# Designing a helical minibinder against 7,8-dihydroneopterin aldolase

This site on bacterial 7,8-dihydroneopterin aldolase posed a problem of mixed chemistry. Proline, valine and leucine offered nonpolar surface, but they lay among histidines, which can both pack and hydrogen-bond, and acidic side chains, which are costly to bury without a partner. A binder had to cover the nonpolar parts while keeping the polar groups satisfied.

Target sequence: MPQARPVLTARTPCNYHSAVSGDCISLKGMKFHTCVGLLPHEAHVPQPLELDLTVWLSLRQVGETDSPRELLDYRRLYAIVADTVGDSHHRLLEALCEKIASRTLETGQVDRVRVAARKPHAPIDGPIDYVEVVLERTRKDA

Starting binder sequence: SNEEALERMARIVRERVGRSLEPYKTFHQLMGRFYQELKDRASEEDIERMFLALVEVFKEVLEEIRRRQ

A model of the two together, with the target as the first chain:
């Protein structure tokens, strides 16, 4: 395979075809207070839950046109997260993150999603800052 | 006995949560400690009953904290 580095001036980056873009949108540090967890008290006593959502998609066209009508609205991304957190008591952070990732991919607007969820008040007998679960999914993982 | 353990745990909740600047955090951490103490000694059904009782203790402590303010 030729190792094209044109810049072209244009164009095709000759090594450019179908690769996943490094461009992304991130929402970091989204904070909620909700019932989550497996222990019996966790269904009744809410605790802080902090989430990050990163989505990968090409931002080239939006960046070139300065047109917000074509941009994935990060407010929509926030709503997906907030609605999913609010749907029900989730026992496992893994399941919550999976559902957020699935709903984000269902928009059809992103190539890949990464979800991180943190429990600063995790019921662990010891000095830690939080427990964190991170997962990442692509459009083909569904 | 489970009753003696629950009475001890309730006292700990009242003391530690009642004096805490972060009562929710303190409660969740205590409940993690209590679970580790009980998981090999009590059935999951008993742990559930004890933990729900401790939730009620926690609510009482929160109400007491609110009255002081």
């Amino acid at each position: 395979m030729p190792q094209a580095r044109p810049v072209l001036t244009a164009r095709t980056p000759c090594n450019y075809h179908s690769a996943v873009s490094g461009d992304c949108i991130s929402l970091k540090g989204m904070k909620f207070h909700t019932c989550v967890g497996l222990l019996p008290h966790e269904a009744h006593v809410p605790q802080p839950l902090e989430l990050d959502l990163t989505v990968w998609l090409s931002l080239r066209q939006v960046g070139e046109t300065d047109s917000p009508r074509e941009l994935l609205d990060y407010r929509r991304l926030y709503a997906i997260v907030a609605d999913t957190v609010g749907d029900s008591h989730h026992r496992l952070l893994e399941a919550l993150c999976e559902k957020i990732a699935s709903r984000t991919l269902e928009t059809g607007q992103v190539d890949r999603v990464r979800v991180a969820a943190r429990k600063p008040h995790a019921p662990i007998d010891g000095p830690i800052d939080y427990v964190e679960v991170v997962l990442e999914r692509t459009r083909k993982d569904a | 006995s489970n009753e003696e353990a629950l009475e001890r745990m309730a006292r700990i909740v009242r003391e530690r949560v009642g004096r805490s600047l972060e009562p929710y955090k303190t409660f969740h951490q205590l409940m993690g400690r209590f679970y580790q103490e009980l998981k090999d000694r009590a059935s999951e059904e008993d742990i559930e009953r004890m933990f729900l009782a401790l939730v009620e203790v926690f609510k009482e402590v929160l109400e007491e904290i609110r009255r002081r303010q």

The 69-residue binder faced the site with its second and third helices. Between them, they met the target's L39 to Q47, including a short helical stretch, and a loop carrying H121 and D125. All structures and binding outcomes here were computational predictions, not measurements. Each mutant was made from the best design so far and compared with it.

## 1. Q29->F, R33->N and E48->W

The first mutant changed three binder residues. On helix 2, Q29 had grazed target A122 and I124, and R33 had rested against target D125. On helix 3, E48 had lain against target P40.

Predicted affinity decreased sharply, and the starting design was kept. The mutant could not be placed on the target with confidence. Two bulky aromatics and the loss of a positive charge beside an aspartate were all plausible causes, but their effects could not be separated.

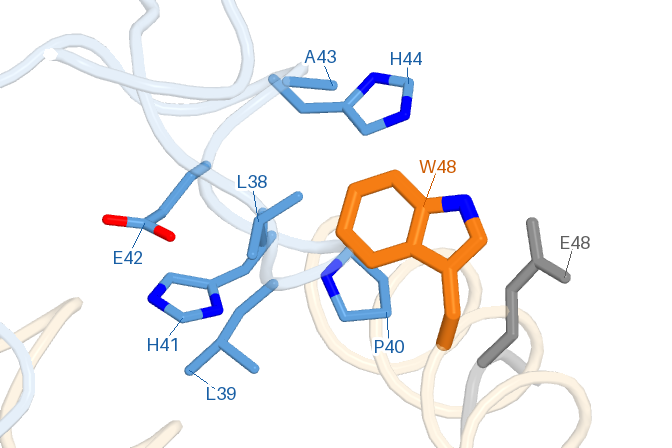
E48->W laid onto the earlier design's pose near target L39, P40, H41 and H44, with the old side chain gray, the new one orange and target residues blue. These views use one predicted model apiece and draw its polar contacts as dashes; the discussion ignores those that don't recur across predictions.

## 2. M31->Q

Binder M31, on helix 2, had packed against target H41. Glutamine offered a similar length with a polar amide at its end.

The mutation was expected to reduce affinity and was dropped. No reliable bound structure emerged. Methionine's flexible, nonpolar side chain may have covered the histidine ring in a way that an amide, needing hydrogen-bond partners, could not.

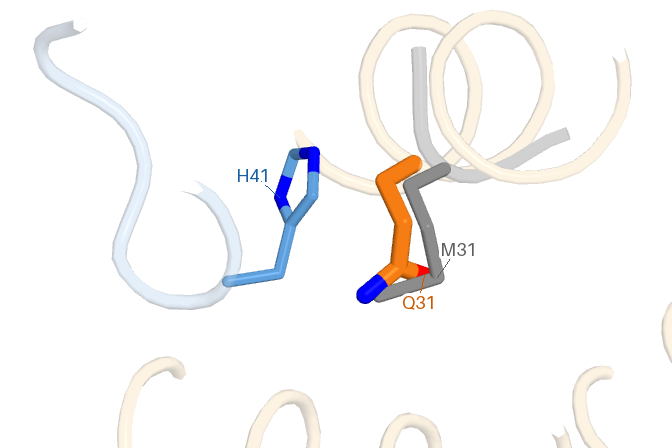
M31->Q beside target H41.

## 3. H28->F

Binder H28, on helix 2, had hydrogen-bonded to target H41 and the backbone of P46, while touching V45, Q47 and H121. Phenylalanine kept a ring but removed its nitrogens.

This was expected to hurt binding badly, so the starting design stayed. The mutant's placement was uncertain. A larger ring with no donor or acceptor probably left the surrounding polar groups unsatisfied.

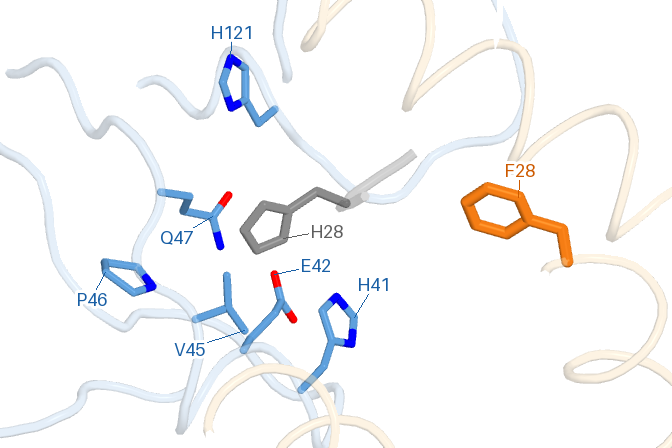
H28->F laid onto the earlier design's pose among target H41, E42, V45, P46, Q47 and H121.

## 4. H28->Q

The same histidine, with its hydrogen bonds to target H41 and P46, was replaced by glutamine.

Predicted affinity increased greatly, and this mutant became the best design so far. Q28 hydrogen-bonded to target H41, E42, Q47 and the backbone of H121, and it also packed against E42 and H121. A flexible amide that both donates and accepts seemed to suit this polar recess better than either ring. The gain came even though binder F27 and F58 lost their packing on target V45, and binder V55 lost its contact with target H44.

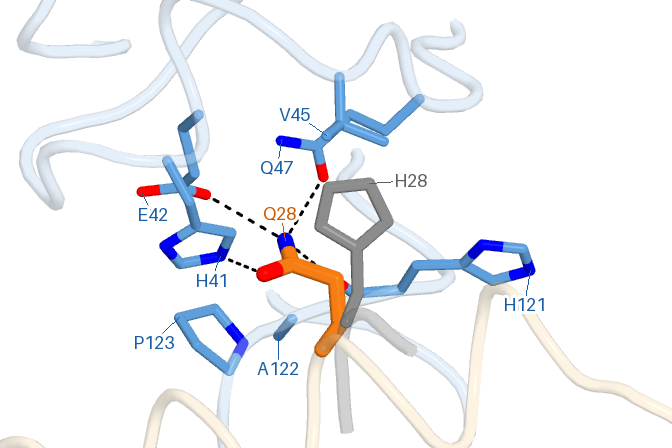
H28->Q among target H41, E42, Q47 and H121.

## 5. F58->R

Binder F58, on helix 3, now made only glancing contact with target V45. It was changed to arginine.

A large decrease in predicted affinity followed, and F58 was retained. No dependable pose was found. So light a contact hardly explained the loss, although a charge would be a poor neighbor for valine, and the ring may also have supported the binder's own helix packing.

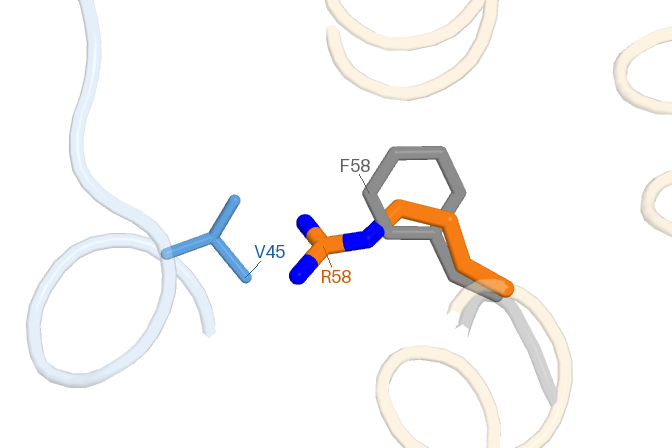
F58->R laid onto the earlier design's pose near target V45.

## 6. L52->K

Binder L52, on helix 3, had leaned on target H44. Lysine replaced its branched hydrocarbon with a long, charged chain.

The mutation was expected to reduce affinity substantially and was discarded. K52 held no consistent contact with the target, and a new contact between binder Q28 and target P123 did not compensate. Lysine probably favored solvent, giving up the nonpolar cover on H44.

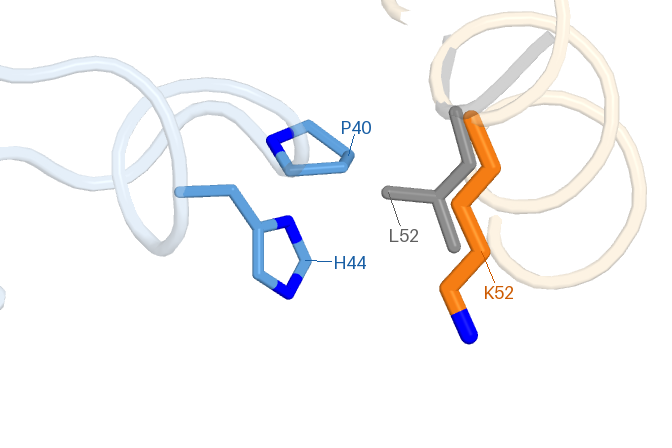
L52->K near target P40 and H44.

## 7. F27->T

Binder F27, on helix 2, had packed against target H41. This mutant substituted the much smaller threonine.

Predicted affinity fell steeply, so phenylalanine stayed. T27 made no lasting target contact, and binder Y24 also came off target V45. Removing the ring may have left a gap that loosened the neighboring packing, and threonine is also a weaker helix former.

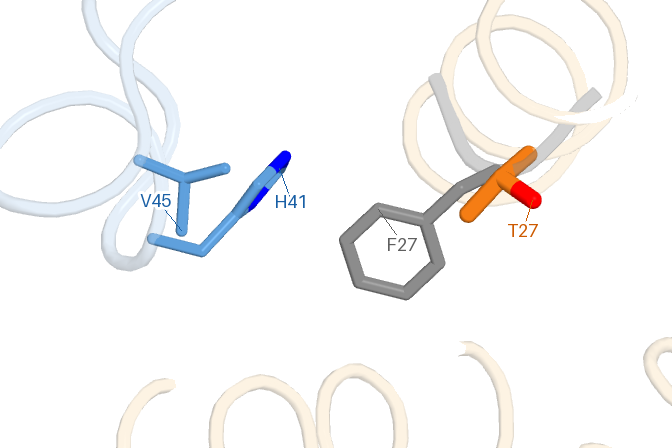
F27->T near target H41 and V45.

## 8. M31->E

Binder M31, which still lay against target H41, was changed to glutamate.

This was expected to hurt binding severely, and the mutant was set aside. Its bound position could not be established. As with glutamine, nonpolar cover for H41 had been removed, and here a negative charge near target E42 may have added a further penalty.

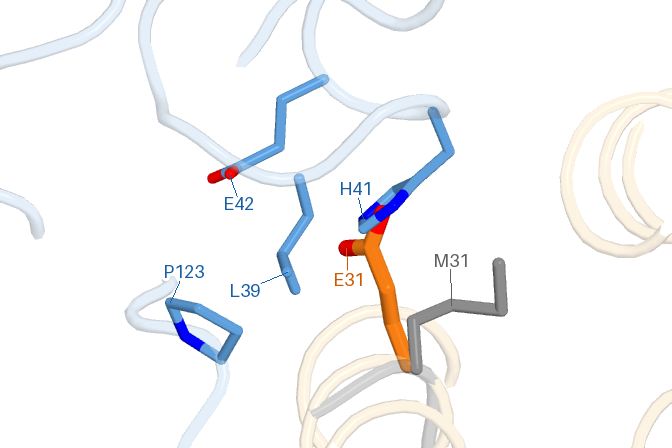
M31->E laid onto the earlier design's pose near target L39, H41, E42 and P123.

## 9. Y24->E

Binder Y24, near the start of helix 2, had packed against target V45. Glutamate exchanged its aromatic ring for a carboxylate.

The mutation was expected to enhance affinity and was carried forward alongside Q28. E24 formed a hydrogen bond with H33, on a target strand, and binder F58 regained its packing on target V45. Meanwhile, binder F27 lost contact with target H41, and Q28 lost its hydrogen bonds to target E42 and Q47. The likeliest benefit was the new polar anchor at the edge of the site, though the accompanying shifts made that uncertain.

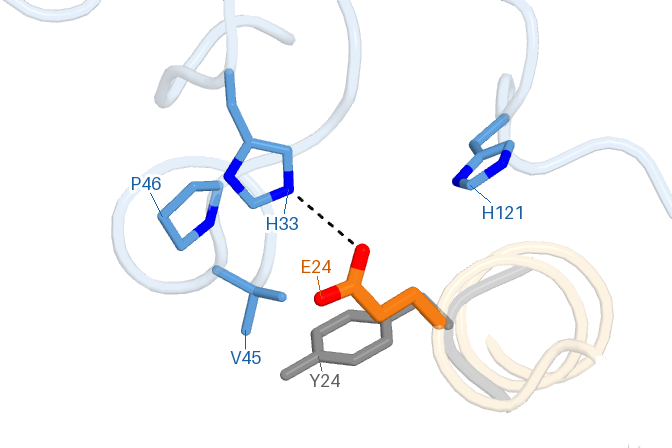
Y24->E near target H33, V45, P46 and H121.

## 10. M31->R

Arginine was next placed at binder position 31, where methionine had continued to pack against target H41.

Predicted affinity dropped markedly, and M31 was kept. Again there was no trustworthy pose. Since an amide, an acid and a base had all fared worse than methionine, the position appeared to need nonpolar packing more than any particular charge.

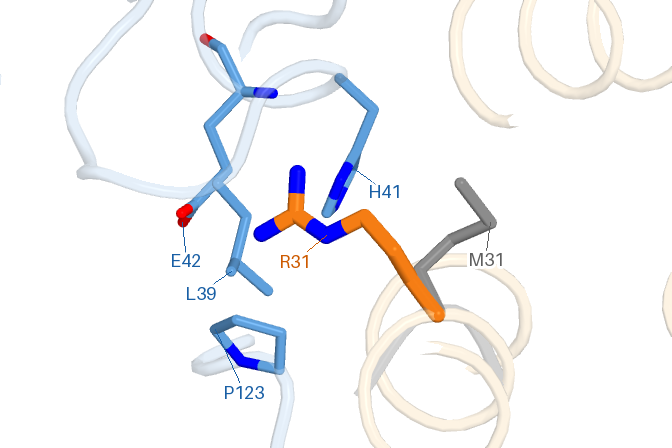
M31->R laid onto the earlier design's pose near target L39, H41, E42 and P123.

## 11. R16->E, Q36->L and F58->Y

Neither binder R16, on helix 1, nor Q36, on helix 2, had made a persistent target contact. The third residue changed, F58, had packed against target V45.

Together the mutations increased predicted affinity, and all three entered the best design so far. E16 and L36 still had no regular target partner, Y58 kept the packing on V45, and binder Q29 now packed against target I124. Unlike arginine, tyrosine preserved the ring at position 58. The other two mutations might have acted through overall charge or helix stability, but no single one could be credited.

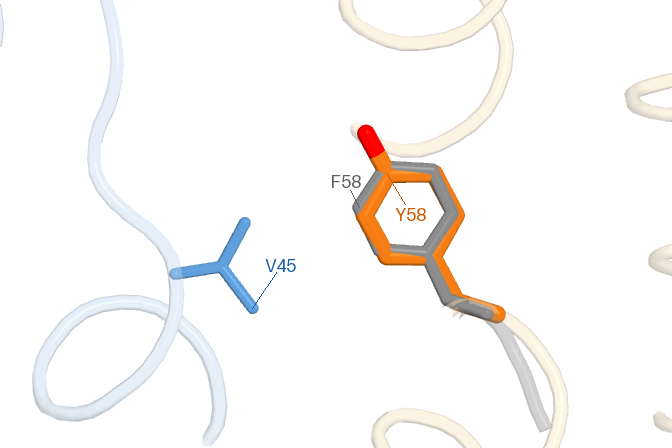
F58->Y beside target V45.

## 12. R33->Q

In the best design so far, binder R33 both packed against target D125 and formed a salt bridge with it. Glutamine was shorter and uncharged.

The change was expected to reduce affinity greatly and was not adopted. Q33 still touched D125, but the salt bridge was gone, as was the packing of binder Q29 on target I124. The charge pair had probably helped hold helix 2 against this loop.

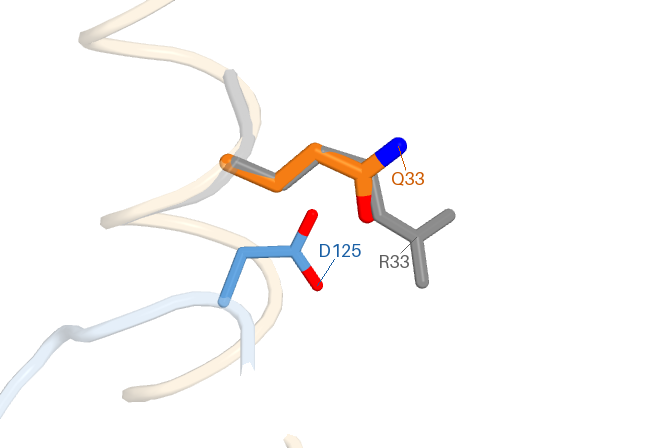
R33->Q beside target D125.

## 13. E24->I

Binder E24 had been hydrogen-bonded to target H33. This mutant replaced it with the branched, nonpolar isoleucine.

Predicted affinity decreased, and E24 remained. I24 only brushed target V45, P46, Q47, P48 and H121, and binder Q29 slipped off target I124. Binder F27 recovered its contact with target H41, and Q28 its hydrogen bonds to target E42 and Q47, yet these did not make up the difference. Glutamate had now outperformed both tyrosine and isoleucine, which suggested that reaching H33 mattered more here than nonpolar contact.

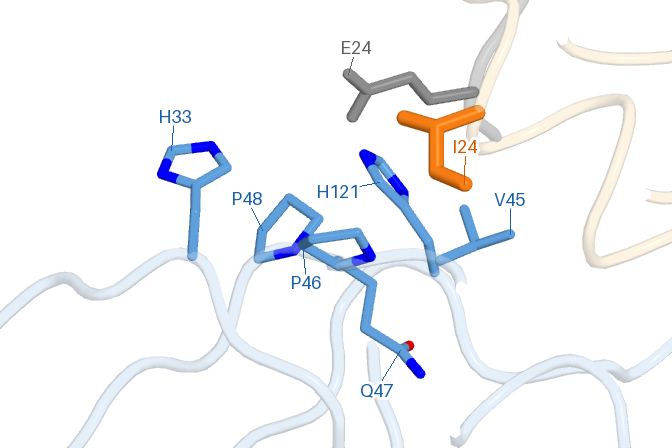
E24->I near target H33, V45, P46, Q47, P48 and H121.

## 14. R33->Y

Binder R33, the salt-bridge partner of target D125, was changed to tyrosine.

The mutation was expected to hurt binding, though less than glutamine had, and arginine was retained. Y33 packed against D125 without a charge pair, and the contact between binder Q29 and target I124 again disappeared. The ring's broader surface may have offset part of the loss, but both neutral replacements pointed to the value of a positive charge.

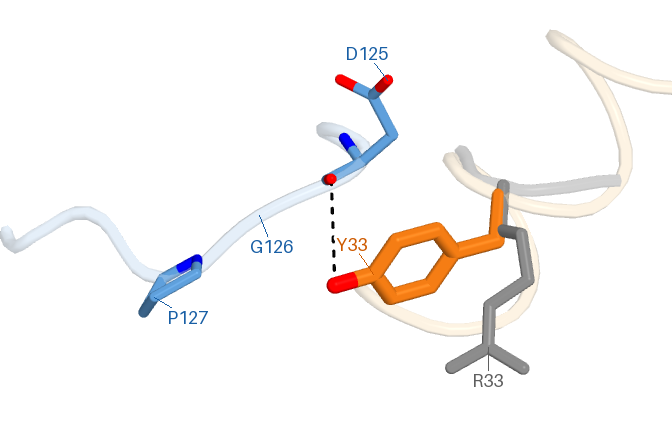
R33->Y near target D125, G126 and P127.

## 15. F51->D

Binder F51, on helix 3, had packed against target P40. Aspartate put a short acidic side chain in its place.

Predicted affinity went down, so F51 stayed. D51 touched target P40 and H41 and hydrogen-bonded to the backbone of H41. Those added contacts were apparently worth less than an aromatic face against proline, perhaps because the carboxylate had to shed water to make them.

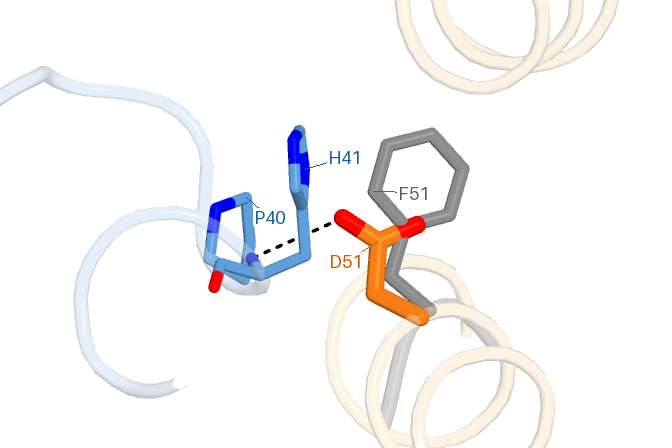
F51->D beside target P40 and H41.

## 16. E48->Y, F51->P and L52->F

These three binder positions lay on helix 3. E48 and F51 had both rested on target P40, and L52 on target H44.

The combination was expected to reduce affinity heavily and was rejected. Each new residue touched the same partner as its predecessor, so the contacts did not explain the result. Proline may have distorted the helix, or the two new aromatics may have crowded the surface, but none was tested alone.

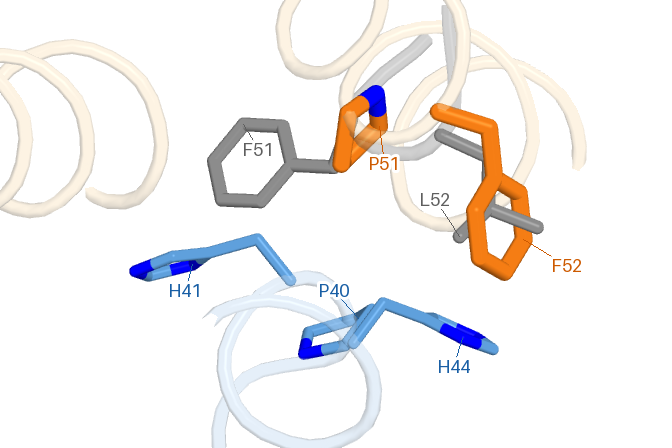
F51->P and L52->F near target P40, H41 and H44.

## 17. K25->R

Binder K25, on helix 2, had packed against target H121. Arginine kept the positive charge and offered more hydrogen-bond donors.

Predicted affinity was essentially unchanged, and K25 was kept. R25 maintained the H121 contact and added hydrogen bonds to the backbone of target P120 and I128. These may have done little more than replace bonds to water.

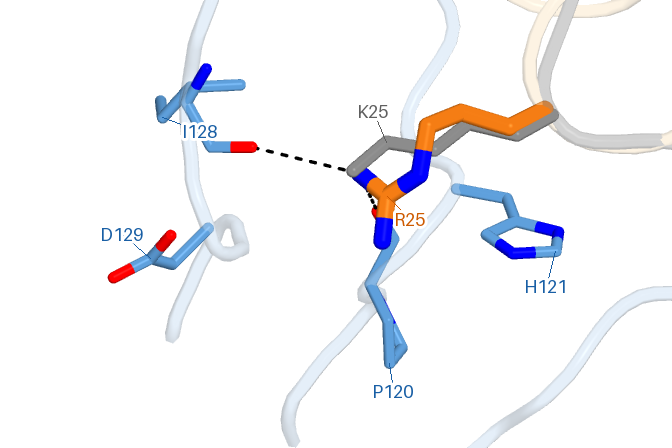
R25, the product of K25->R, near target P120, H121, I128 and D129.

## What this target wants from a binder

The best design overall was mutant 11, which carried R16->E, Y24->E, H28->Q, Q36->L and F58->Y. Its predicted affinity was far higher than that of the starting design, and its interface was modelled with confidence.

Final binder sequence: SNEEALERMARIVREEVGRSLEPEKTFQQLMGRFYLELKDRASEEDIERMFLALVEVYKEVLEEIRRRQ

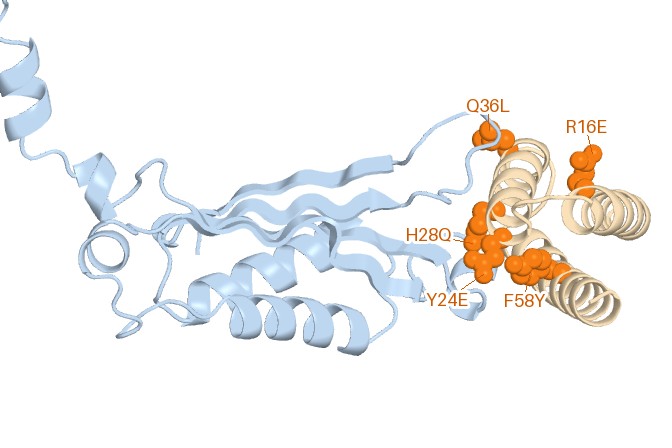
The final complex, with the target pale blue, the binder pale orange and the side chains that differ from the start shown as orange spheres.

The predictions favored well-matched polar groups along helix 2: a glutamine at binder position 28 to hydrogen-bond with target H41 and pack against H121, a glutamate at 24 to reach target H33, and an arginine at 33 to pair with target D125. Lysine and arginine served about equally at 25, against target H121.

Beside these, the predictions favored nonpolar cover: binder M31 on target H41, F51 on P40, L52 on H44 and an aromatic ring at 58 on V45. Binder F27 appeared worth keeping, even without a steady target contact in the final model. Binder Y35 on target L39, V55 on H41 and V45, Q29 on I124 and E48 on P40 completed the interface, but were never varied alone.

The predictions disfavored polar or charged replacements at binder positions 27, 31, 51 and 52, arginine at 58, phenylalanine at 28, and loss of the charge at 24 or 33. Extra hydrogen bonds did not reliably raise predicted affinity, so each is best weighed against the packing or anchor it displaces.